A binder at this site had to cover a mixed surface: a set of strands on which aromatic and methionine side chains lay among acidic and basic ones. Covering the nonpolar part meant also accommodating the charges around it. The target was a DUF4936 family protein from Undibacterium, possibly a single domain of it, and the binder was a helical minibinder of 92 residues. All structures and binding effects here were computed, not measured, and may be mistaken.

Target sequence: MDCYIYYKTTAEHESQVIACTKLLQQAVAETMGLQMRLQRRPEAGAGLLTWMEIYRDIPADFHSSLTKLINQHKLISLISGERHAEYFMDALVCA

Starting binder: MSEEEKVKKYASIIQKEFYELLREGKKEELLPLMDKYEDKIGPEITKGVLIELYVRAKKRGDEQMMSIARFLSFVLFDEEFTNMMKEIAKNH

Here is the predicted structure of the unmutated complex.
């Protein structure tokens, strides 16, 4: 099971988003043993940057654990609109 | 070809390619593939295609394809379009 977290920020917040997400990445690694990958689309659309946090092989308590970390995180204040989550089952590559 | 016919044509093509990529475990290639189609067919046809994919998936109970359509709609466009797509599907 993988989780994709996605949201938009203003271009002015790019460096703050990177800095805040680095701290979140450290907290996720320390509390859940997961490595988060941060990706950004290369071009802004309508003045907004689109960000994706990718988590692979998530534990059963991932949603509650991540919610606890993010509720107190400065990153929330940088997001334009809502922070979305979609959950994907892994396709079996060995098949 | 009418705009509606183009939407249905590309929705069928892209749906097949998406299922092939998913079968091969290549979900990270879905967004680049959709970007490539948007460059070819423009943003308005692409929006139509995403709505068509979402509506088809909802009718079939394909929760994974619905999630893909929501993700792509938000990432390629915005939350307003994504919400409109979901509202359109409620009327089908």
């Amino acid at each position: 099971m993988d989780c994709y977290i996605y949201y938009k920020t203003t271009a002015e917040h790019e460096s703050q988003v990177i800095a805040c997400t680095k701290l979140l990445q450290q907290a996720v690694a320390e509390t859940m043993g997961l490595q988060m990958r941060l990706q950004r689309r290369p071009e802004a659309g309508a003045g907004l940057l689109t960000w994706m946090e990718i988590y692979r092989d998530i534990p059963a308590d991932f949603h509650s654990s991540l919610t606890k970390l993010i509720n107190q995180h400065k990153l929330i204040s940088l997001i334009s609109g809502e922070r979305h989550a979609e959950y994907f089952m892994d396709a079996l590559v060995c098949a | 070809m009418s705009e509606e016919e183009k939407v249905k044509k590309y929705a069928s093509i892209i749906q097949k390619e998406f299922y092939e990529l998913l079968r091969e475990g290549k979900k990270e290639e879905l967004l680049p593939l959709m970007d490539k189609y948007e460059d070819k067919i423009g943003p308005e046809i692409t929006k139509g295609v995403l709505i068509e994919l979402y509506v088809r998936a909802k009718k079939r109970g394909d929760e994974q394809m619905m999630s893909i359509a929501r993700f792509l709609s938000f990432v390629l466009f915005d939350e307003e379009f994504t919400n409109m797509m979901k509202e359109i599907a409620k009327n089908h």

The binder faced the strands mainly with helices 2 and 4. Each variant was made from, and compared with, the best design up to that point, called the reference.

With p.Asp35Phe and p.Glu79Ser on the binder, predicted affinity fell far below the reference. Asp35 in helix 2 had formed a salt bridge with target Arg41, which phenylalanine cannot make. Glu79 in helix 5 had rested against target Glu82 and His84. The variant could not be placed reliably on the target, and the two effects could not be separated.

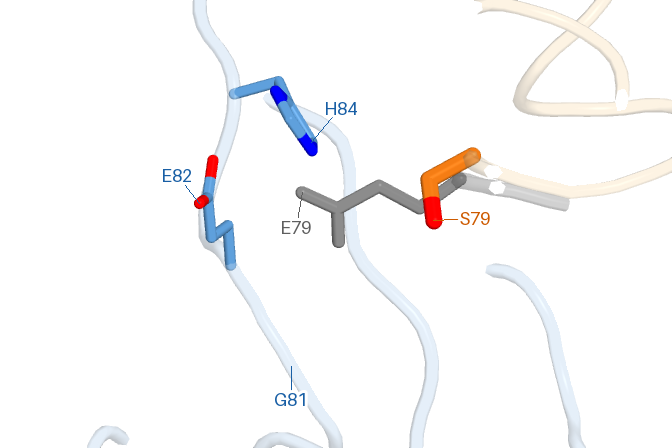
The p.Glu79Ser edit near target Gly81, Glu82 and His84, with the old side chain gray, the new one orange and target residues blue. Dashes in these pictures mark polar contacts in a single prediction; only those that persist from model to model count as bonds in the text.

Bearing p.Phe74Leu, the binder was predicted to bind much less strongly. Phe74 in helix 4 had packed against target Tyr6, Tyr7, Lys8 and His84, with a backbone hydrogen bond to Lys8. No dependable complex emerged with leucine, which suggested that nonpolar character could not stand in for the broad, flat ring.

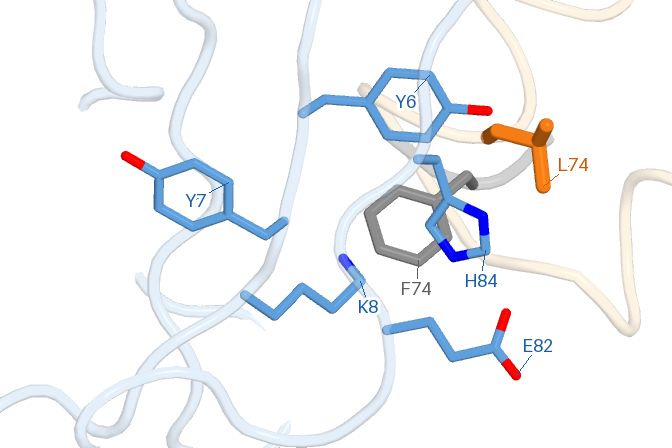
The p.Phe74Leu edit beside target Tyr6, Tyr7, Lys8, Glu82 and His84.

The affinity of the p.Asp35Pro and p.Leu76Val variant was estimated to be far lower than that of the reference. Proline removed the charge that paired with target Arg41 and may have distorted helix 2. Leu76 in helix 4 had only grazed that arginine. The binding mode became uncertain, and neither edit could be blamed individually.

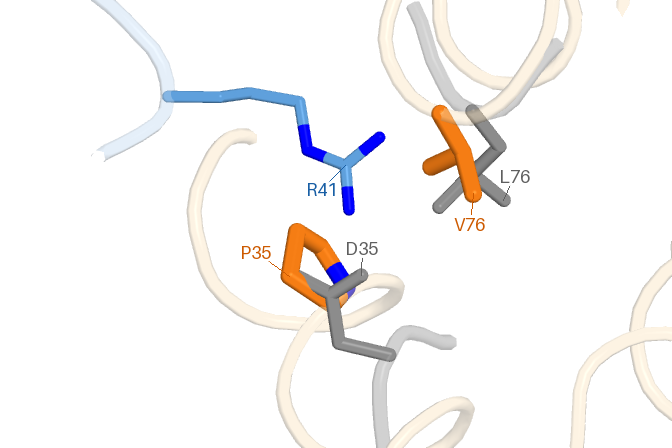
The p.Leu76Val and p.Asp35Pro edits with target Arg41.

Making p.Glu24Gln left predicted binding about where it was. Position 24 in helix 1 had no lasting contact with the target as either acid or amide, so its charge seemed to matter little. The reference kept Glu24.

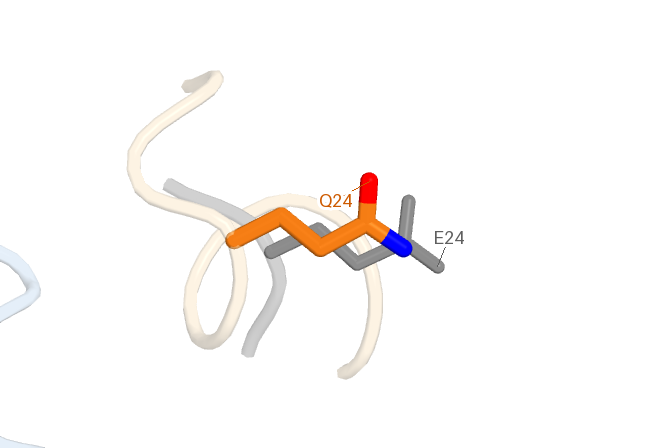
The p.Glu24Gln edit, with no target residue near enough to draw.

When p.Val75Tyr was introduced, the modelled complex was much weaker. Val75 in helix 4 had sat against target Arg41, Thr50 and Met52. A phenol ring was probably too large for that space, although the model offered no trustworthy arrangement in which to check for a clash.

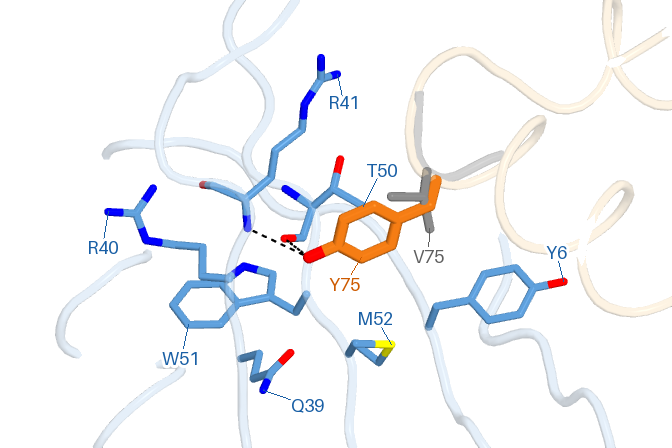
The p.Val75Tyr edit among target Tyr6, Arg41, Thr50, Met52 and their neighbors.

Taken on its own, p.Phe74Asn appeared in the prediction to disfavor binding strongly. The small polar amide offered little surface to replace the ring against target Tyr6, Tyr7, Lys8 and His84, and the binder found no convincing position. As with leucine, loss of the ring was the likely cause.

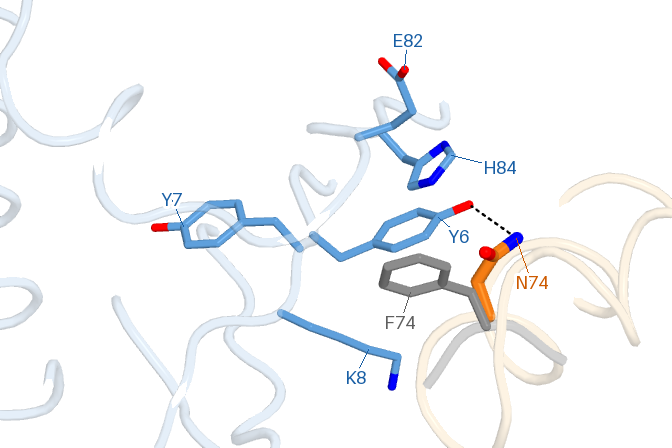
The p.Phe74Asn edit beside target Tyr6, Tyr7, Lys8, Glu82 and His84.

With p.Ser67Phe and p.Leu76Ile, computed affinity dropped steeply. Ser67 in helix 4 had hydrogen-bonded to target Glu86 and touched target Phe88. Phenylalanine removed the hydroxyl and added considerable bulk, whereas isoleucine altered a marginal contact. That made position 67 the likelier culprit, but the edits were not separated and the new contacts were unresolved.

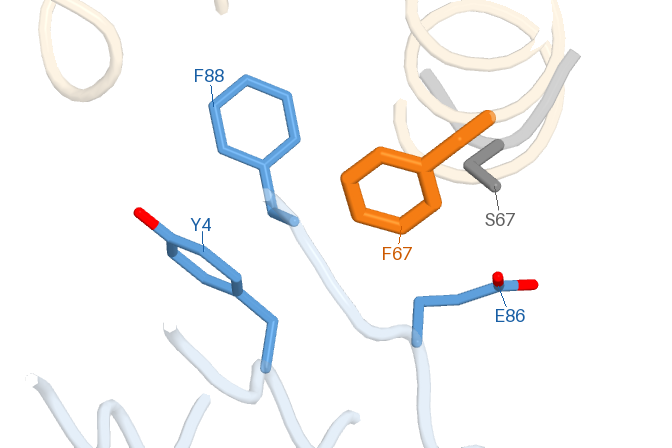
The p.Ser67Phe edit near target Tyr4, Glu86 and Phe88.

Carrying p.Glu79His, the binder was expected to bind less strongly. Glu79 had lain close to the like charge of target Glu82, so removing its carboxylate might have relieved repulsion. Instead the placement became unreliable. Its contact with target His84 may have been worth more than the repulsion cost.

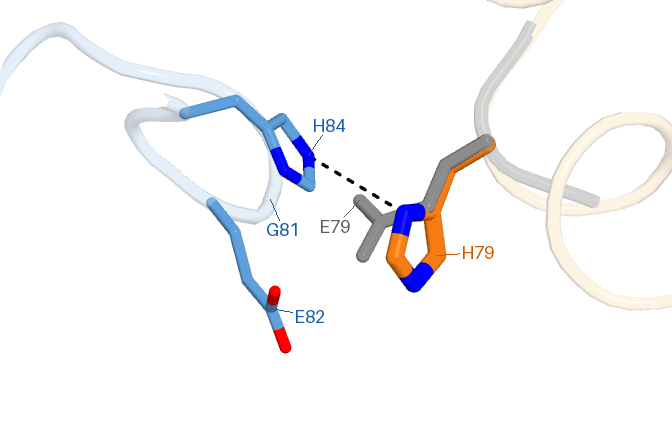
The p.Glu79His edit near target Gly81, Glu82 and His84.

The estimated affinity of the p.Val75Ile and p.Asp78Gly variant was lower than that of the reference. Isoleucine added a carbon where valine had met target Arg41, Thr50 and Met52, while glycine could have loosened the binder loop in which Asp78 had brushed target Lys8. With no well-defined complex, either explanation remained possible.

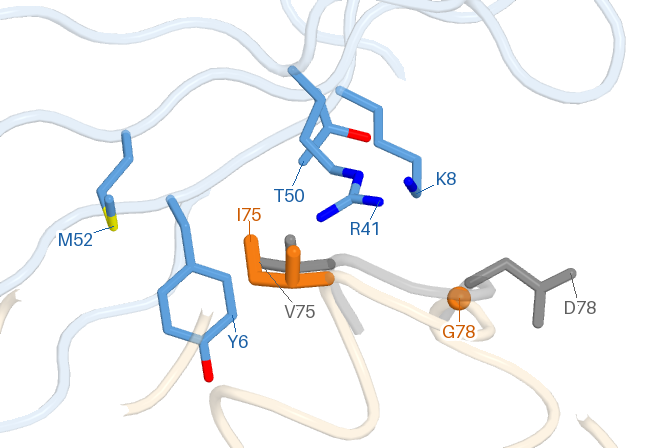
The p.Val75Ile and p.Asp78Gly edits with target Tyr6, Lys8, Arg41, Thr50 and Met52.

Making p.Phe74Val together with p.Glu79Lys sent predicted binding sharply down. Valine removed the ring beside target Tyr6 and His84, and lysine reversed the charge next to target Glu82. Any new attraction failed to yield a credible complex. Both positions had already proved sensitive, so both edits may have contributed.

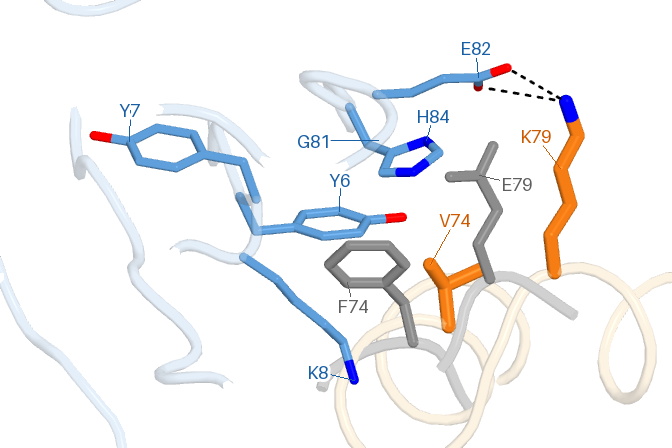
The p.Phe74Val and p.Glu79Lys edits with target Tyr6, Lys8, Glu82, His84 and their neighbors.

When p.Glu79Thr was introduced, the computed complex was weaker. Threonine, short and neutral, probably could not reproduce the contacts of glutamate with target Glu82 and His84, though its own contacts could not be established. Removing the like charge again brought no benefit.

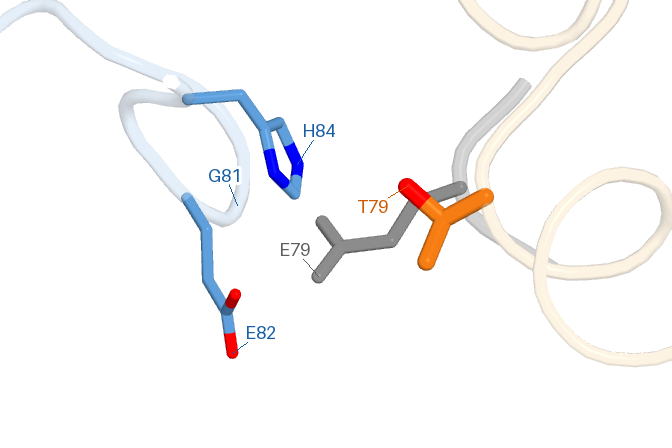
The p.Glu79Thr edit near target Gly81, Glu82 and His84.

Taken together, p.Phe74Leu and p.Leu76Asp were predicted to disfavor binding heavily. Aspartate put a negative charge at a position that had skimmed target Arg41, but it did not restore a reliable binding mode. Leucine at 74 had caused a large loss alone, so little could be learned about position 76.

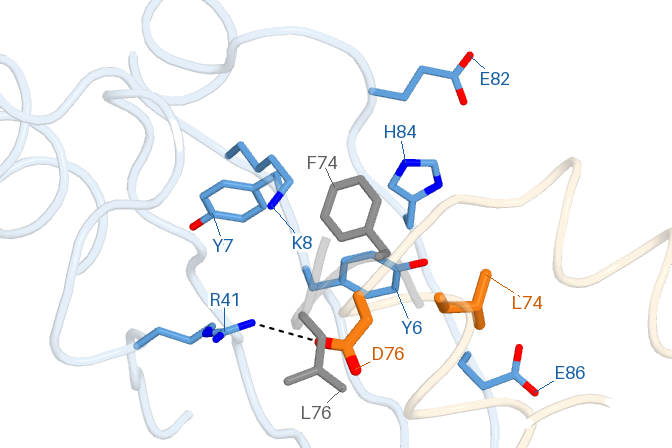
The p.Phe74Leu and p.Leu76Asp edits with target Tyr6, Lys8, Arg41, His84 and surrounding residues.

With p.Lys27His on the binder, predicted affinity rose far above the reference. Lys27 in helix 2 had touched target Phe88 and formed salt bridges with target Asp2 and Asp90, but had also lain near the positive charge of target Arg56. Histidine hydrogen-bonded to target Asp2 and the backbone of target Met89, and packed against target Tyr4 and Phe88. A compact, largely neutral ring apparently suited this partly aromatic spot better than a flexible cation, even at the price of the salt bridges.

Elsewhere, binder Leu31 gained contact with target Arg41, Ser67 drew away from target Phe88, and Glu79 exchanged its packing on target His84 for a hydrogen bond. This variant became the reference.

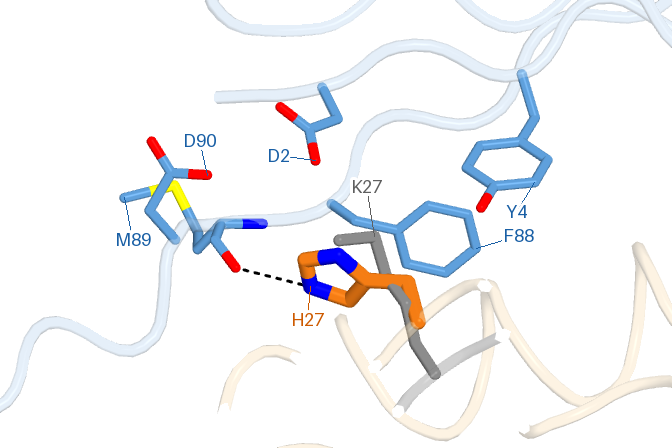
The p.Lys27His edit among target Asp2, Tyr4, Phe88, Met89 and Asp90.

Bearing p.Leu31Arg and p.Asp78Glu, the binder was modelled to bind far less strongly. Leu31 in helix 2 had lain against target Arg41 and Met52, so arginine would have brought a positive charge next to another and onto nonpolar surface. That seemed more disruptive than lengthening a loop acid near target Lys8, but the edits were not isolated and the pose was doubtful.

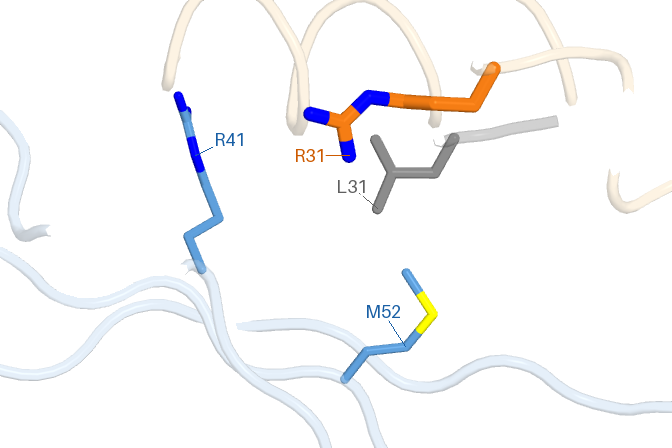
The p.Leu31Arg edit near target Arg41 and Met52.

The affinity of the p.Glu28Val variant was estimated to be much lower than that of the reference. Glu28 in helix 2 had formed a salt bridge with target Arg56. Valine could not supply it and is also a poorer helix former. Either drawback might have explained why the binder no longer settled into a clear position.

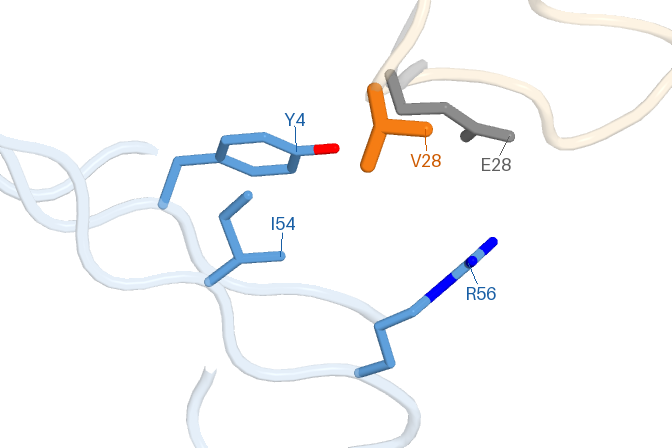
The p.Glu28Val edit near target Tyr4, Ile54 and Arg56.

Making p.Glu79Arg lowered predicted binding greatly. Arginine could in principle have paired with target Glu82, but it displaced the carboxylate that now hydrogen-bonded to target His84, and no believable complex formed. Together with histidine and threonine, it suggested that the fit of glutamate mattered more here than simple charge matching.

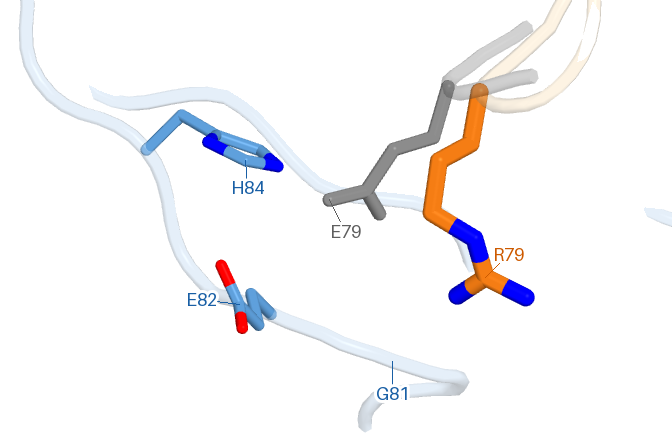
The p.Glu79Arg edit near target Gly81, Glu82 and His84.

When p.Phe71Tyr was introduced, the modelled complex was much tighter. The ring in helix 4 kept its contacts with target Tyr4, Tyr6 and Met52 and now also reached target Phe88, which binder Ser67 touched again. Meanwhile, binder Leu31 lost contact with target Met52, and Val75 stopped packing on target Arg41. The slightly longer side chain may have filled the aromatic patch better, but the hydroxyl showed no hydrogen bond to the target, and the contacts only partly explained so large a gain. The edit was carried forward.

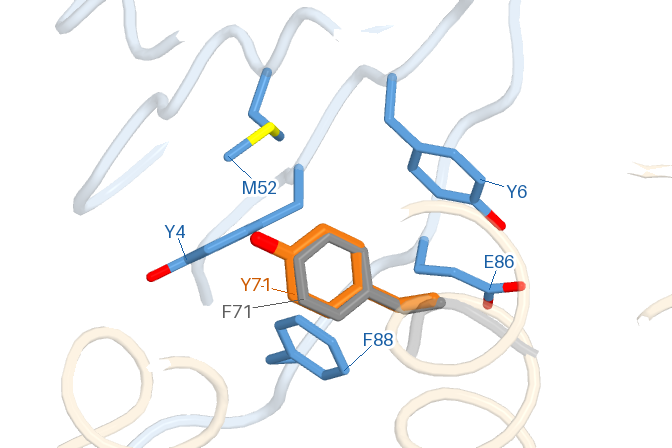
The p.Phe71Tyr edit among target Tyr4, Tyr6, Met52, Glu86 and Phe88.

Taken together, p.Leu30Phe and p.Leu76Met appeared to favor binding in the prediction. Leu30 in helix 2 had made no consistent target contact, whereas phenylalanine reached target Phe88. Met76, like the leucine before it, only grazed target Arg41. Binder Gln64 gained a hydrogen bond to the backbone of target Tyr87, Val75 gained a backbone hydrogen bond to target Arg41, and Tyr71 lost contact with target Phe88. The new ring contact was a plausible source of the gain, but neither edit was tested alone. Both entered the reference.

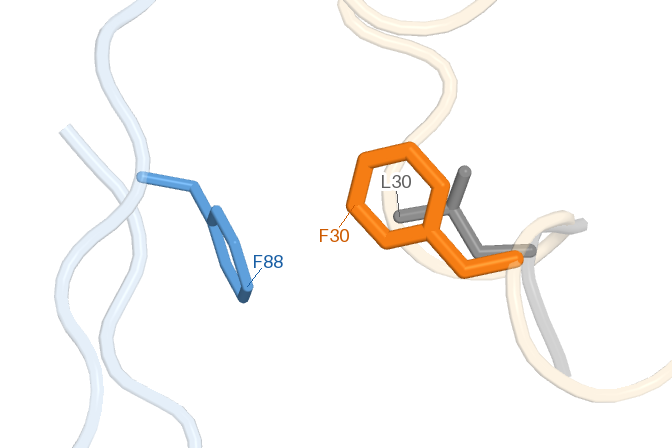
The p.Leu30Phe edit beside target Phe88.

With p.Phe30Leu and p.Phe74His, computed affinity fell far below the reference. Returning to leucine removed the contact of position 30 with target Phe88. His74 still met target Tyr6, Lys8 and His84 and kept the backbone hydrogen bond to Lys8, but lost target Tyr7. Binder Gln64 let go of target Tyr87 and Phe88, while Tyr71 regained Phe88. Thinner packing at both edited positions probably contributed, in unknown proportions, and the reference was kept.

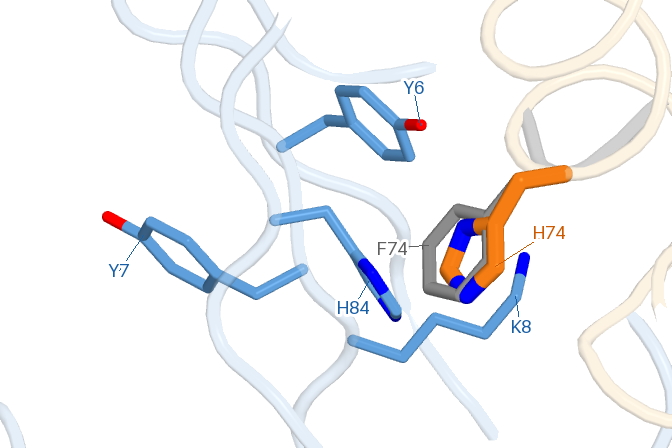
The p.Phe74His edit beside target Tyr6, Tyr7, Lys8 and His84.

The best design overall carried p.Lys27His, p.Leu30Phe, p.Phe71Tyr and p.Leu76Met. It was predicted to bind far better than the starting binder, with a confidently modelled interface.

Final binder: MSEEEKVKKYASIIQKEFYELLREGKHEEFLPLMDKYEDKIGPEITKGVLIELYVRAKKRGDEQMMSIARYLSFVMFDEEFTNMMKEIAKNH

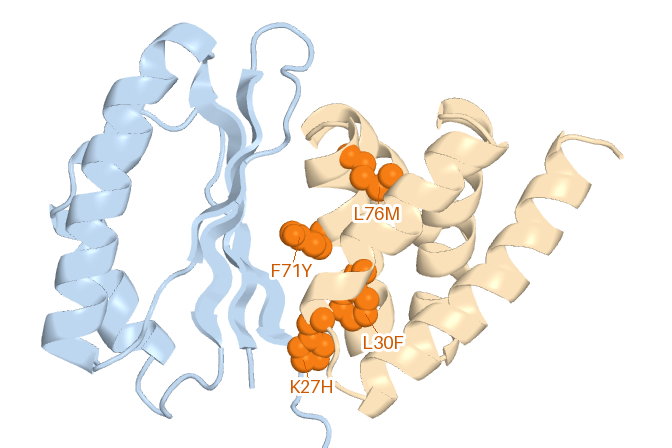
The whole final complex, with the target pale blue, the binder pale orange and side chains that differ from the start as orange spheres.

The predictions favored a binder that laid rings against the target's aromatic residues. These were phenylalanine at 74 against target Tyr6 through Lys8 and His84, tyrosine at 71 against target Tyr4, Tyr6 and Met52, and histidine at 27, which combined packing on target Tyr4 and Phe88 with hydrogen bonds. Phenylalanine at 30, beside target Phe88, had support only from paired edits. Among the rings, the models favored modest aliphatic side chains, with valine at 75 and, less certainly, leucine at 31.

Around that core, the predictions favored keeping Glu79 near target His84, and Glu28, although its salt bridge to target Arg56 was absent from the final model. Binder Asp35 paired with target Arg41, and Ser67 and Arg70 with target Glu86, but none of these was tested in isolation. The changes to avoid, on this computed evidence, were giving up the phenyl ring at 74, adding bulk at 75, and replacing the acid at 28 or 79, even where a nearby like charge made that look attractive.